The target is a bacterial DUF4411 family protein.

Target sequence: MNKYLIDTNIFIESAYRFYAFDICPGFWEFLNKCARLDSVKSIDKVYKEITSDNPKLQDFKEQLNNRRFFLSIENISLESYAEVSQALQTMQYTDIAIKDFSKGADYFLVALAYQESYTIVTHEAKSGNNAKNTIKIPNVCESLKIDCIDIAEFLRREQARFILENTTQQES

Starting nanobody, numbered sequentially along the chain: QLQLVESGGGLVQAGGSLRLSCTASGSAYNMGWFRQGPGKEREFVAVIMVEYGITYYVDSVKGRFTISRDNAKNTLYLQMNSLKSEDTAVYYCAAMLYIPFDFSYWGKGTRVTVSS

This is the structural model for those sequences.
């Protein structure tokens, strides 16, 4: 079974830009279907990072939270933390970059994905190998051999299809 | 740079209790306890990751030991209850400043001996 962890920016960018609730409700229906099948999860720190005044996004986030979509970081083992931290040191990031990465949801998303073999879904793009001041999820995933994809690839893998409403619906 | 000083070790009867303390000379993000029994390698006991709001324990001490921290005093505690002879060890305080699971600073240790 395919298992995915959703980064904060997927929720925010989808709601405000790519799949707004009023333009593409099918995206949110599809995401909710994936949540009901337990194929898509996120973590409690992502829940806390979704600080938006969009009322539909807030309602959607609470609906997911009531279904235990946002996993507790208590599920992450010390061994998984150690593996991610060692990878970050090997990649020669600055201590400040590592500290900042560990304060948000990103560090914990990577640690849980490593532990449980999740694919991470994020809008983040890789940065260059010389960019040691800012840590991006795809760079860390590459080092840890974690599958890391964008939203378009997620939708393709899960065979999502969104079309205009059928004009023949008047016959039903 | 960061100095850690443990105290509270001693001789205790099996089933008894001890409270270890570790005072740090400055602030640290996360702190923990390790132990080294006779002829054994140093092993993890407990860590408190205050910034992340979680605690972890090795299975052999779960339900018996409680880690806590007083940030105002820069002091880490380990409450050890229902002590067993297997808990006999030198207990070390450890701290990490930047990397979430890289313990870079260690105390000199405090000895705990559990007699039957």
């Amino acid at each position: 079974m395919n298992k995915y962890l959703i980064d904060t920016n997927i929720f925010i960018e989808s709601a405000y830009r790519f799949y707004a609730f009023d333009i593409c409700p099918g995206f949110w229906e599809f995401l909710n279907k994936c949540a009901r099948l337990d194929s898509v999860k996120s973590i409690d720190k992502v829940y806390k990072e979704i600080t938006s005044d969009n009322p539909k996004l807030q309602d959607f986030k609470e609906q997911l939270n009531n279904r235990r979509f946002f996993l507790s970081i208590e599920n992450i083992s010390l061994e998984s933390y150690a593996e991610v931290s060692q990878a970050l040191q090997t990649m020669q990031y600055t201590d400040i970059a590592i500290k900042d990465f560990s304060k948000g949801a990103d560090y914990f998303l990577v640690a849980l994905a490593y532990q449980e073999s999740y694919t991470i879904v994020t809008h983040e793009a890789k940065s260059g190998n010389n960019a040691k001041n800012t840590i991006k999820i795809p760079n860390v995933c590459e080092s840890l051999k974690i599958d890391c994809i964008d939203i378009a690839e997620f939708l393709r893998r899960e065979q999502a299809r969104f079309i205009l409403e059928n004009t023949t619906q008047q016959e039903s | 740079q960061l100095q850690l000083v443990e105290s509270g070790g001693g001789l205790v009867q099996a089933g008894g209790s001890l409270r270890l303390s570790c005072t740090a000379s400055g602030s640290a993000y996360n702190m923990g306890w390790f132990r080294q029994g006779p002829g054994k390698e140093r092993e993890f006991v407990a860590v408190i990751m205050v910034e992340y709001g979680i605690t972890y324990y090795v299975d052999s001490v779960k339900g018996r030991f409680t880690i806590s921290r007083d940030n105002a005093k820069n002091t880490l505690y380990l409450q050890m209850n229902s002590l067993k002879s297997e808990d006999t060890a030198v207990y070390y305080c450890a701290a990490m400043l930047y990397i979430p699971f890289d313990f870079s600073y260690w105390g000199k240790g405090t000895r705990v001996t559990v007699s039957s």

All structures and binding effects here were computed, not measured.

The first mutant combined I54→V and Y98→N in the nanobody, and it scored about level with the starting design, which remained the parent. The smaller valine still reached the target's I73 and E74, while position 98 traded contact with the target's D95 for K99. Binder I99 lost touch with target S85, and binder D102 lost its hydrogen bond to target Q89, at no evident net cost.

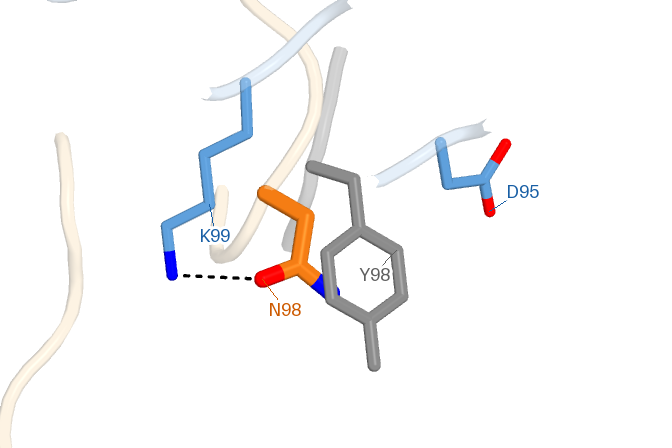
Y98→N beside target D95 and K99, with the old side chain in gray, the new one in orange and target residues in blue. These views use one predicted model apiece and draw its polar contacts as dashes; the description keeps to bonds found in a majority of the models.

With I99→L and F101→V, predicted binding was stronger. Leucine kept the target's S85 and I98 but let go of Q89, and valine stayed against the target's Y81 and A82 without reaching L78. These hydrophobic side chains may have fitted the helical surface more comfortably, though neither replacement could be credited alone. This mutant became the parent.

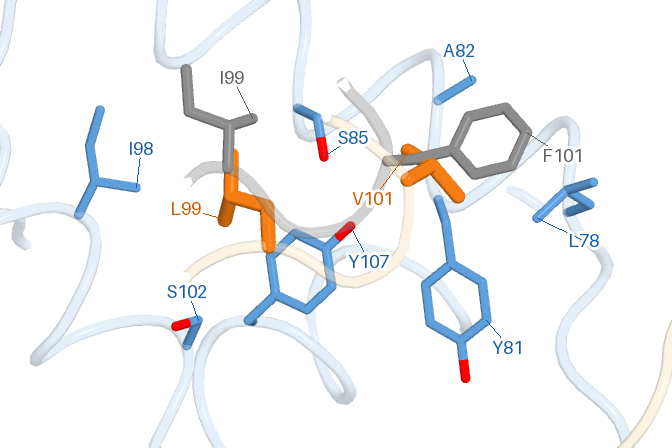
I99→L and F101→V among target L78, Y81, A82, S85 and I98.

Pairing I54→V with Y56→W made the modelled interaction weaker. In the parent, I54 lay against target I73 and E74, while Y56 hydrogen-bonded to the backbone of target I76 and rested on L78 and Y81. The mutant could not be placed reliably on the target. Since I54→V had been tolerated earlier, suspicion fell on tryptophan, which is bulkier than tyrosine and lacks its hydroxyl.

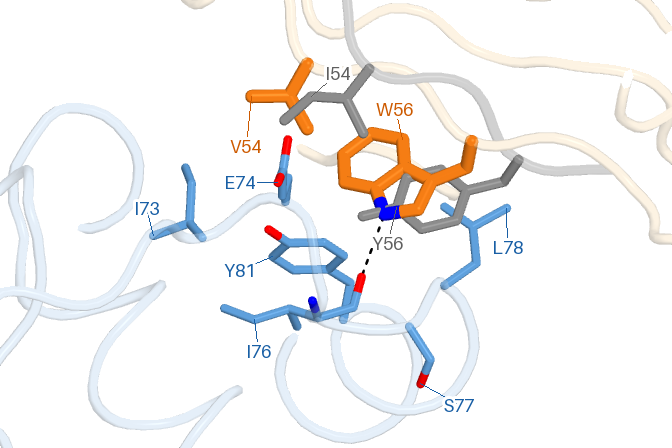
Y56→W and I54→V near target I73, E74, I76, L78 and Y81.

A mutant carrying M49→W and I54→H scored far below the parent. The methionine had touched the target's Y81 and F108, and the isoleucine its I73 and E74. No trustworthy binding position emerged, so the new contacts were unknown. Rigid rings may simply have been hard to fit where aliphatic side chains had been.

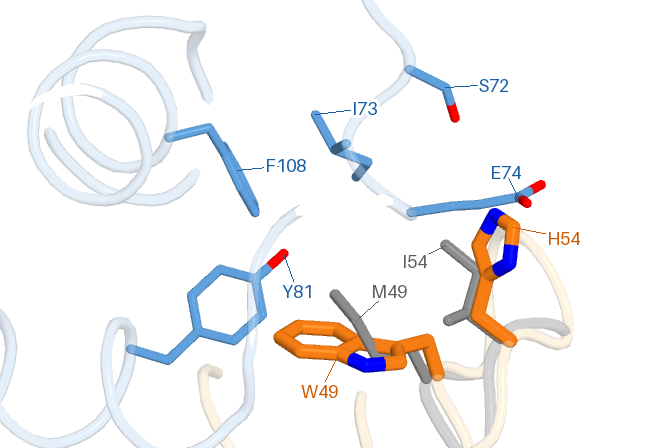
M49→W and I54→H laid onto the parent's pose, with target I73, E74, Y81 and F108.

Y29→T together with Y56→E left predicted binding much weaker. Both tyrosines had made hydrogen bonds to the target's backbone, Y29 at S102 and Y56 at I76, and the mutant's placement was too uncertain to interpret. Losing both rings and putting a charge near the target's L78 were plausible causes, but their effects could not be separated.

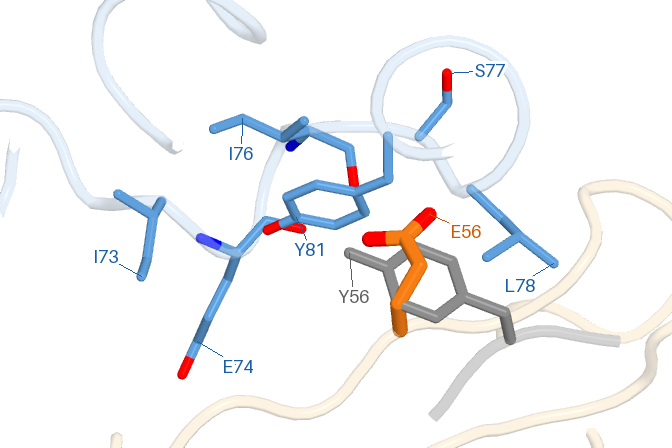
Y56→E alongside target I76, S77, L78 and Y81.

Next came M96→S and P100→V, and the modelled interaction got much stronger. Position 96 had no consistent contact with the target before or after. Valine kept proline's contacts with target Y81 and Y107 and added a hydrogen bond from its own backbone to Y107. Proline has no backbone NH and restricts a loop's shape, so replacing it may have let the loop settle better, although M96→S could also have contributed.

The surroundings shifted too. Binder Y29 exchanged its hydrogen bond to target S102 for contact with K103, binder Y98 and L99 reached target I98 and L88 respectively, and binder M49 and Y56 left target Y81. Both replacements were carried forward.

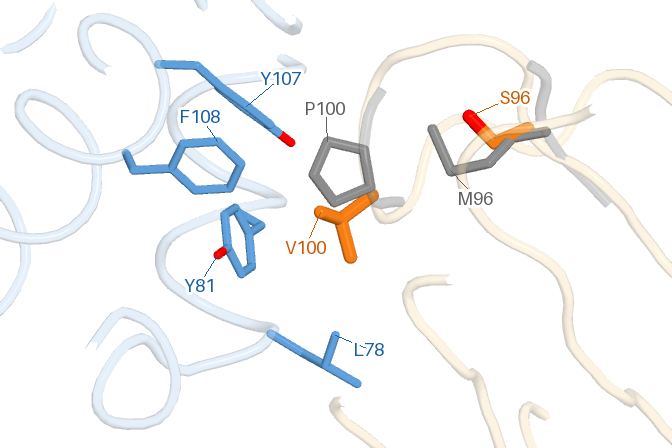
P100→V and M96→S, shown with target L78, Y81, Y107 and F108.

The Y98→D and L99→E mutant scored far below this new parent. Y98 had leaned on the target's I98 and K99, and L99 had nestled among its S85, L88, I98 and Y107. The prediction gave no dependable arrangement for the mutant. A likely reason was the cost of stripping water from carboxylates to set them against a largely hydrophobic patch.

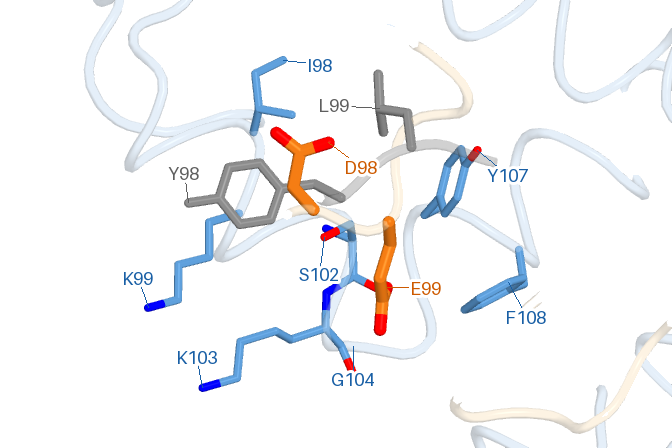
L99→E and Y98→D superimposed on the parent's pose, near target I98, K99, S102 and Y107.

Predicted binding was also much weaker with L99→G and V100→I. Glycine, having no side chain, gave up leucine's packing and only grazed target I98 and S102. Isoleucine kept target Y81 and Y107 and reached F108, but the backbone hydrogen bond to Y107 disappeared, and binder Y52 lost contact with target F108. Both the space left at 99 and the extra bulk at 100 may have hurt.

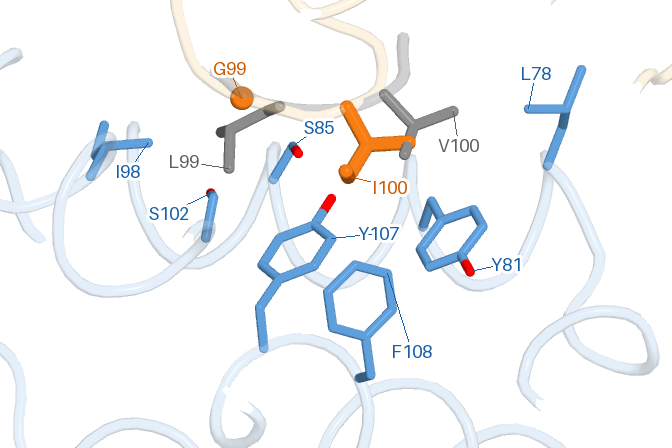
V100→I and L99→G facing target Y81, I98, S102, Y107 and F108.

On its own, V100→T made the modelled interaction much weaker. Threonine is nearly valine's shape, with a hydroxyl in place of a methyl, yet it lost target Y81 and the backbone hydrogen bond, and merely brushed Y107. Binder L99 also slipped off target L88. The result suggested that this spot among the target's aromatic rings needed a nonpolar side chain as well as a suitable shape.

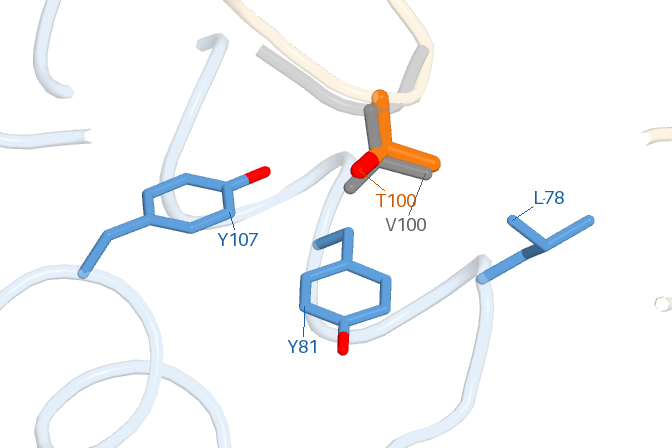
V100→T next to target L78, Y81 and Y107.

The N30→A mutant scored above the parent. Neither residue made lasting contact with the target, so the effect was probably indirect, perhaps through the shape of the loop. Next door, binder Y29 left target K103, regained its hydrogen bond to the S102 backbone and settled against Y107, while binder Y98 picked up target D95. This mutant took over as the parent.

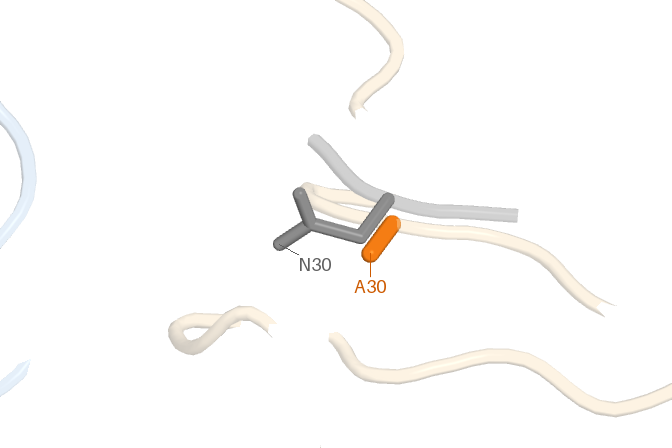
N30→A, with no target residue close enough to be drawn.

With Y98→R, predicted binding was weaker. Arginine preserved tyrosine's contacts with target D95, I98 and K99 and the backbone hydrogen bond to S102, and it even added a salt bridge to D95. The contacts therefore did not explain the drop. In general, an exposed salt bridge may not repay the cost of desolvating and immobilizing a long, charged side chain.

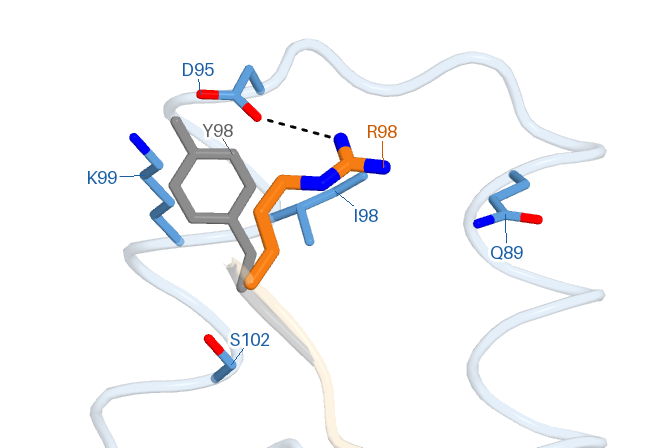
Y98→R beside target D95, I98, K99 and S102.

Combining Y98→I with V100→L gave a mutant that scored far below the parent. Isoleucine held on to target D95, I98 and S102 but lost K99. Leucine sat against target L78 and Y81, giving up both the packing and the hydrogen bond with Y107. That bond had also vanished with isoleucine and threonine at 100, hinting that valine fitted particularly well, though Y98→I may have shared the blame.

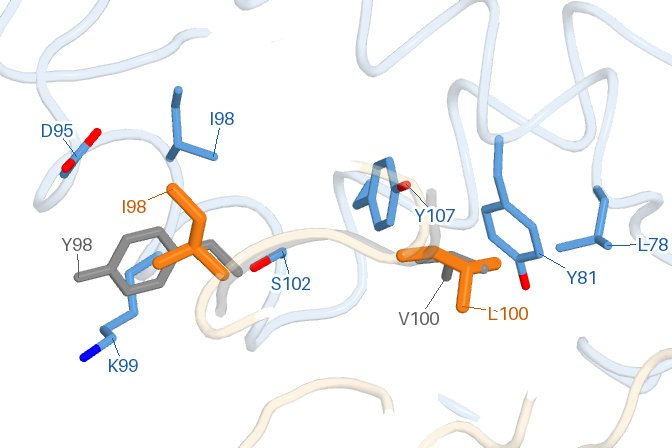
Y98→I and V100→L among target L78, Y81, D95, I98, K99 and Y107.

Y52→H left the modelled interaction essentially unchanged, and the parent was kept. Like tyrosine, histidine hydrogen-bonded to target K45 and lay against I73 and F108, although it no longer packed against the lysine. Either polar ring seemed able to do the job.

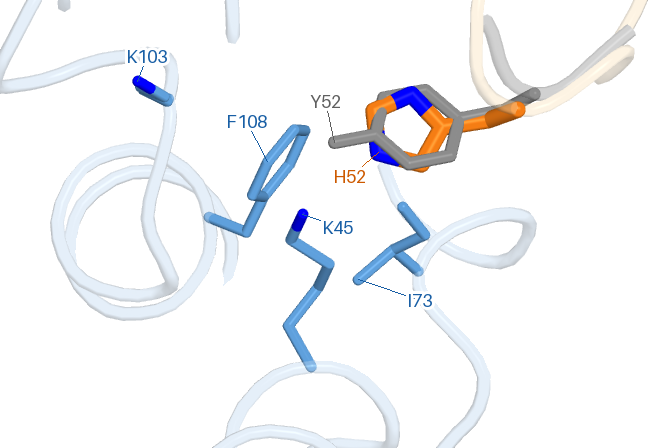
Y52→H with target K45, I73 and F108.

After Y29→E, predicted binding was much weaker. Tyrosine had hydrogen-bonded to the target's S102 backbone and rested against S102 and Y107, whereas glutamate only skimmed F108. The losses spread, with binder V47, Y52 and L99 parting from target L78, F108 and L88 respectively. The missing ring, the missing hydrogen bond or the new charge could each have been responsible.

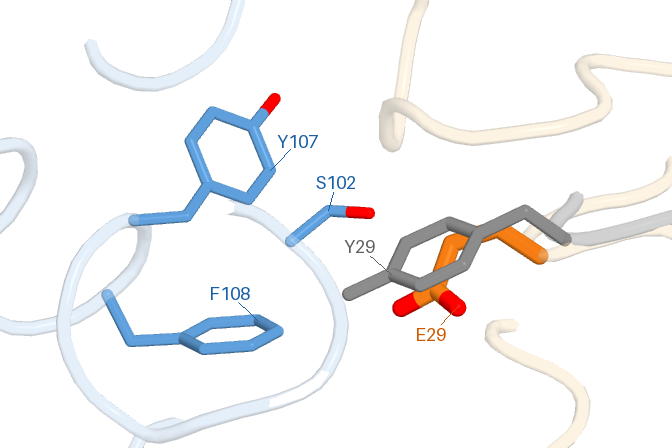
Y29→E near target S102, Y107 and F108.

At the same position, Y29→F scored about the same as the parent and was not carried forward. Phenylalanine lost the hydrogen bond but still covered target S102 and Y107, and it also touched F108. Read alongside the glutamate result, this suggested that the ring mattered more than the hydroxyl.

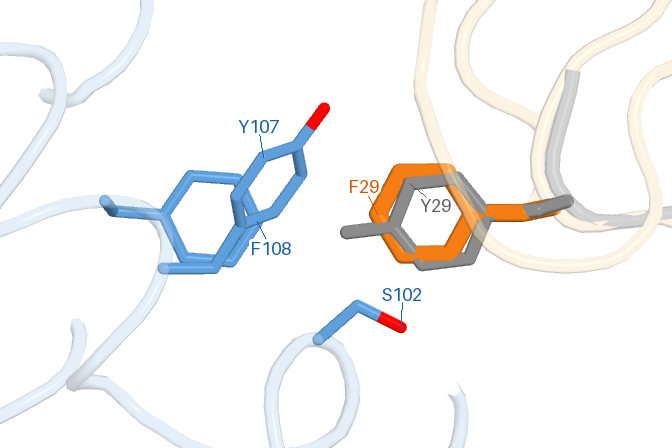
Y29→F near target S102, Y107 and F108.

With L99→W and D102→L, the modelled interaction got much weaker. Tryptophan met the same target residues as leucine had, namely S85, L88, I98 and Y107. At binder position 102, a hydrogen bond to target Q89 gave way to nonpolar contact with S85 and Q89. Crowding at 99, the lost polar partner for Q89, or both might have explained the result.

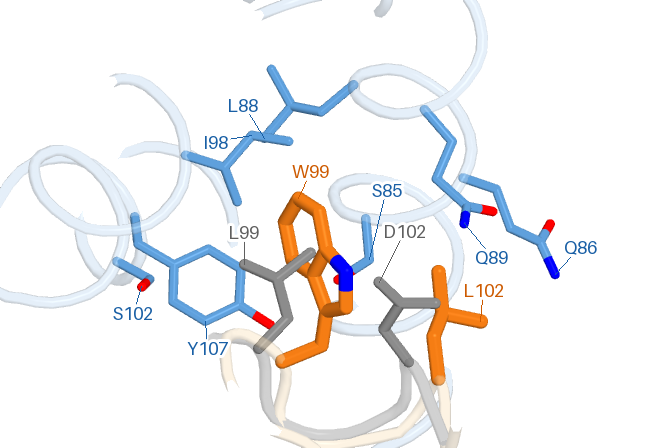
L99→W and D102→L among target S85, L88, Q89, I98 and Y107.

The best design overall was the N30→A mutant, which also carried M96→S, I99→L, P100→V and F101→V. It scored far above the starting nanobody, and its interface was predicted with confidence.

Final sequence: QLQLVESGGGLVQAGGSLRLSCTASGSAYAMGWFRQGPGKEREFVAVIMVEYGITYYVDSVKGRFTISRDNAKNTLYLQMNSLKSEDTAVYYCAASLYLVVDFSYWGKGTRVTVSS

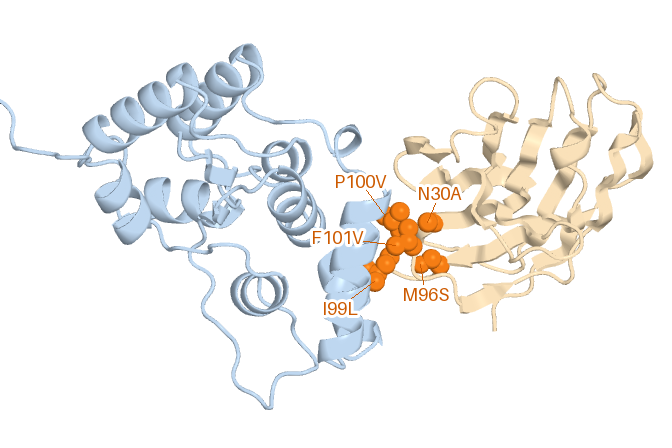
The whole final complex, with the target in pale blue, the binder in pale orange and side chains that differ from the start as orange spheres.

Against this target, the predictions favored a binder loop with modestly sized hydrophobic side chains at 99 to 101. That meant leucine at 99 against target S85, L88, I98 and Y107, valine at 100 against target Y81 and Y107 with its backbone free to hydrogen-bond, and valine at 101 against target Y81 and A82. Small residues at binder positions 30 and 96 accompanied the gains without steadily touching the target.

Around that core, the favored binder had an aromatic ring at 29, a hydrogen-bonding ring at 52, an aliphatic residue at 54 and a tyrosine at 56 reaching the target's I76 backbone. Tyrosine suited 98, although asparagine was tolerated in an early pair. Binder D102 supplied a polar partner for target Q89, and binder F44 and V47, never varied, covered target L78.

The clearest things to avoid were glutamate at 29, threonine at 100 and, less severely, arginine at 98. With the caution that they were tested only in pairs, the predictions also disfavored acids at 56, 98 and 99, glycine at 99, larger side chains at 100, and tryptophan at 49, 56 or 99.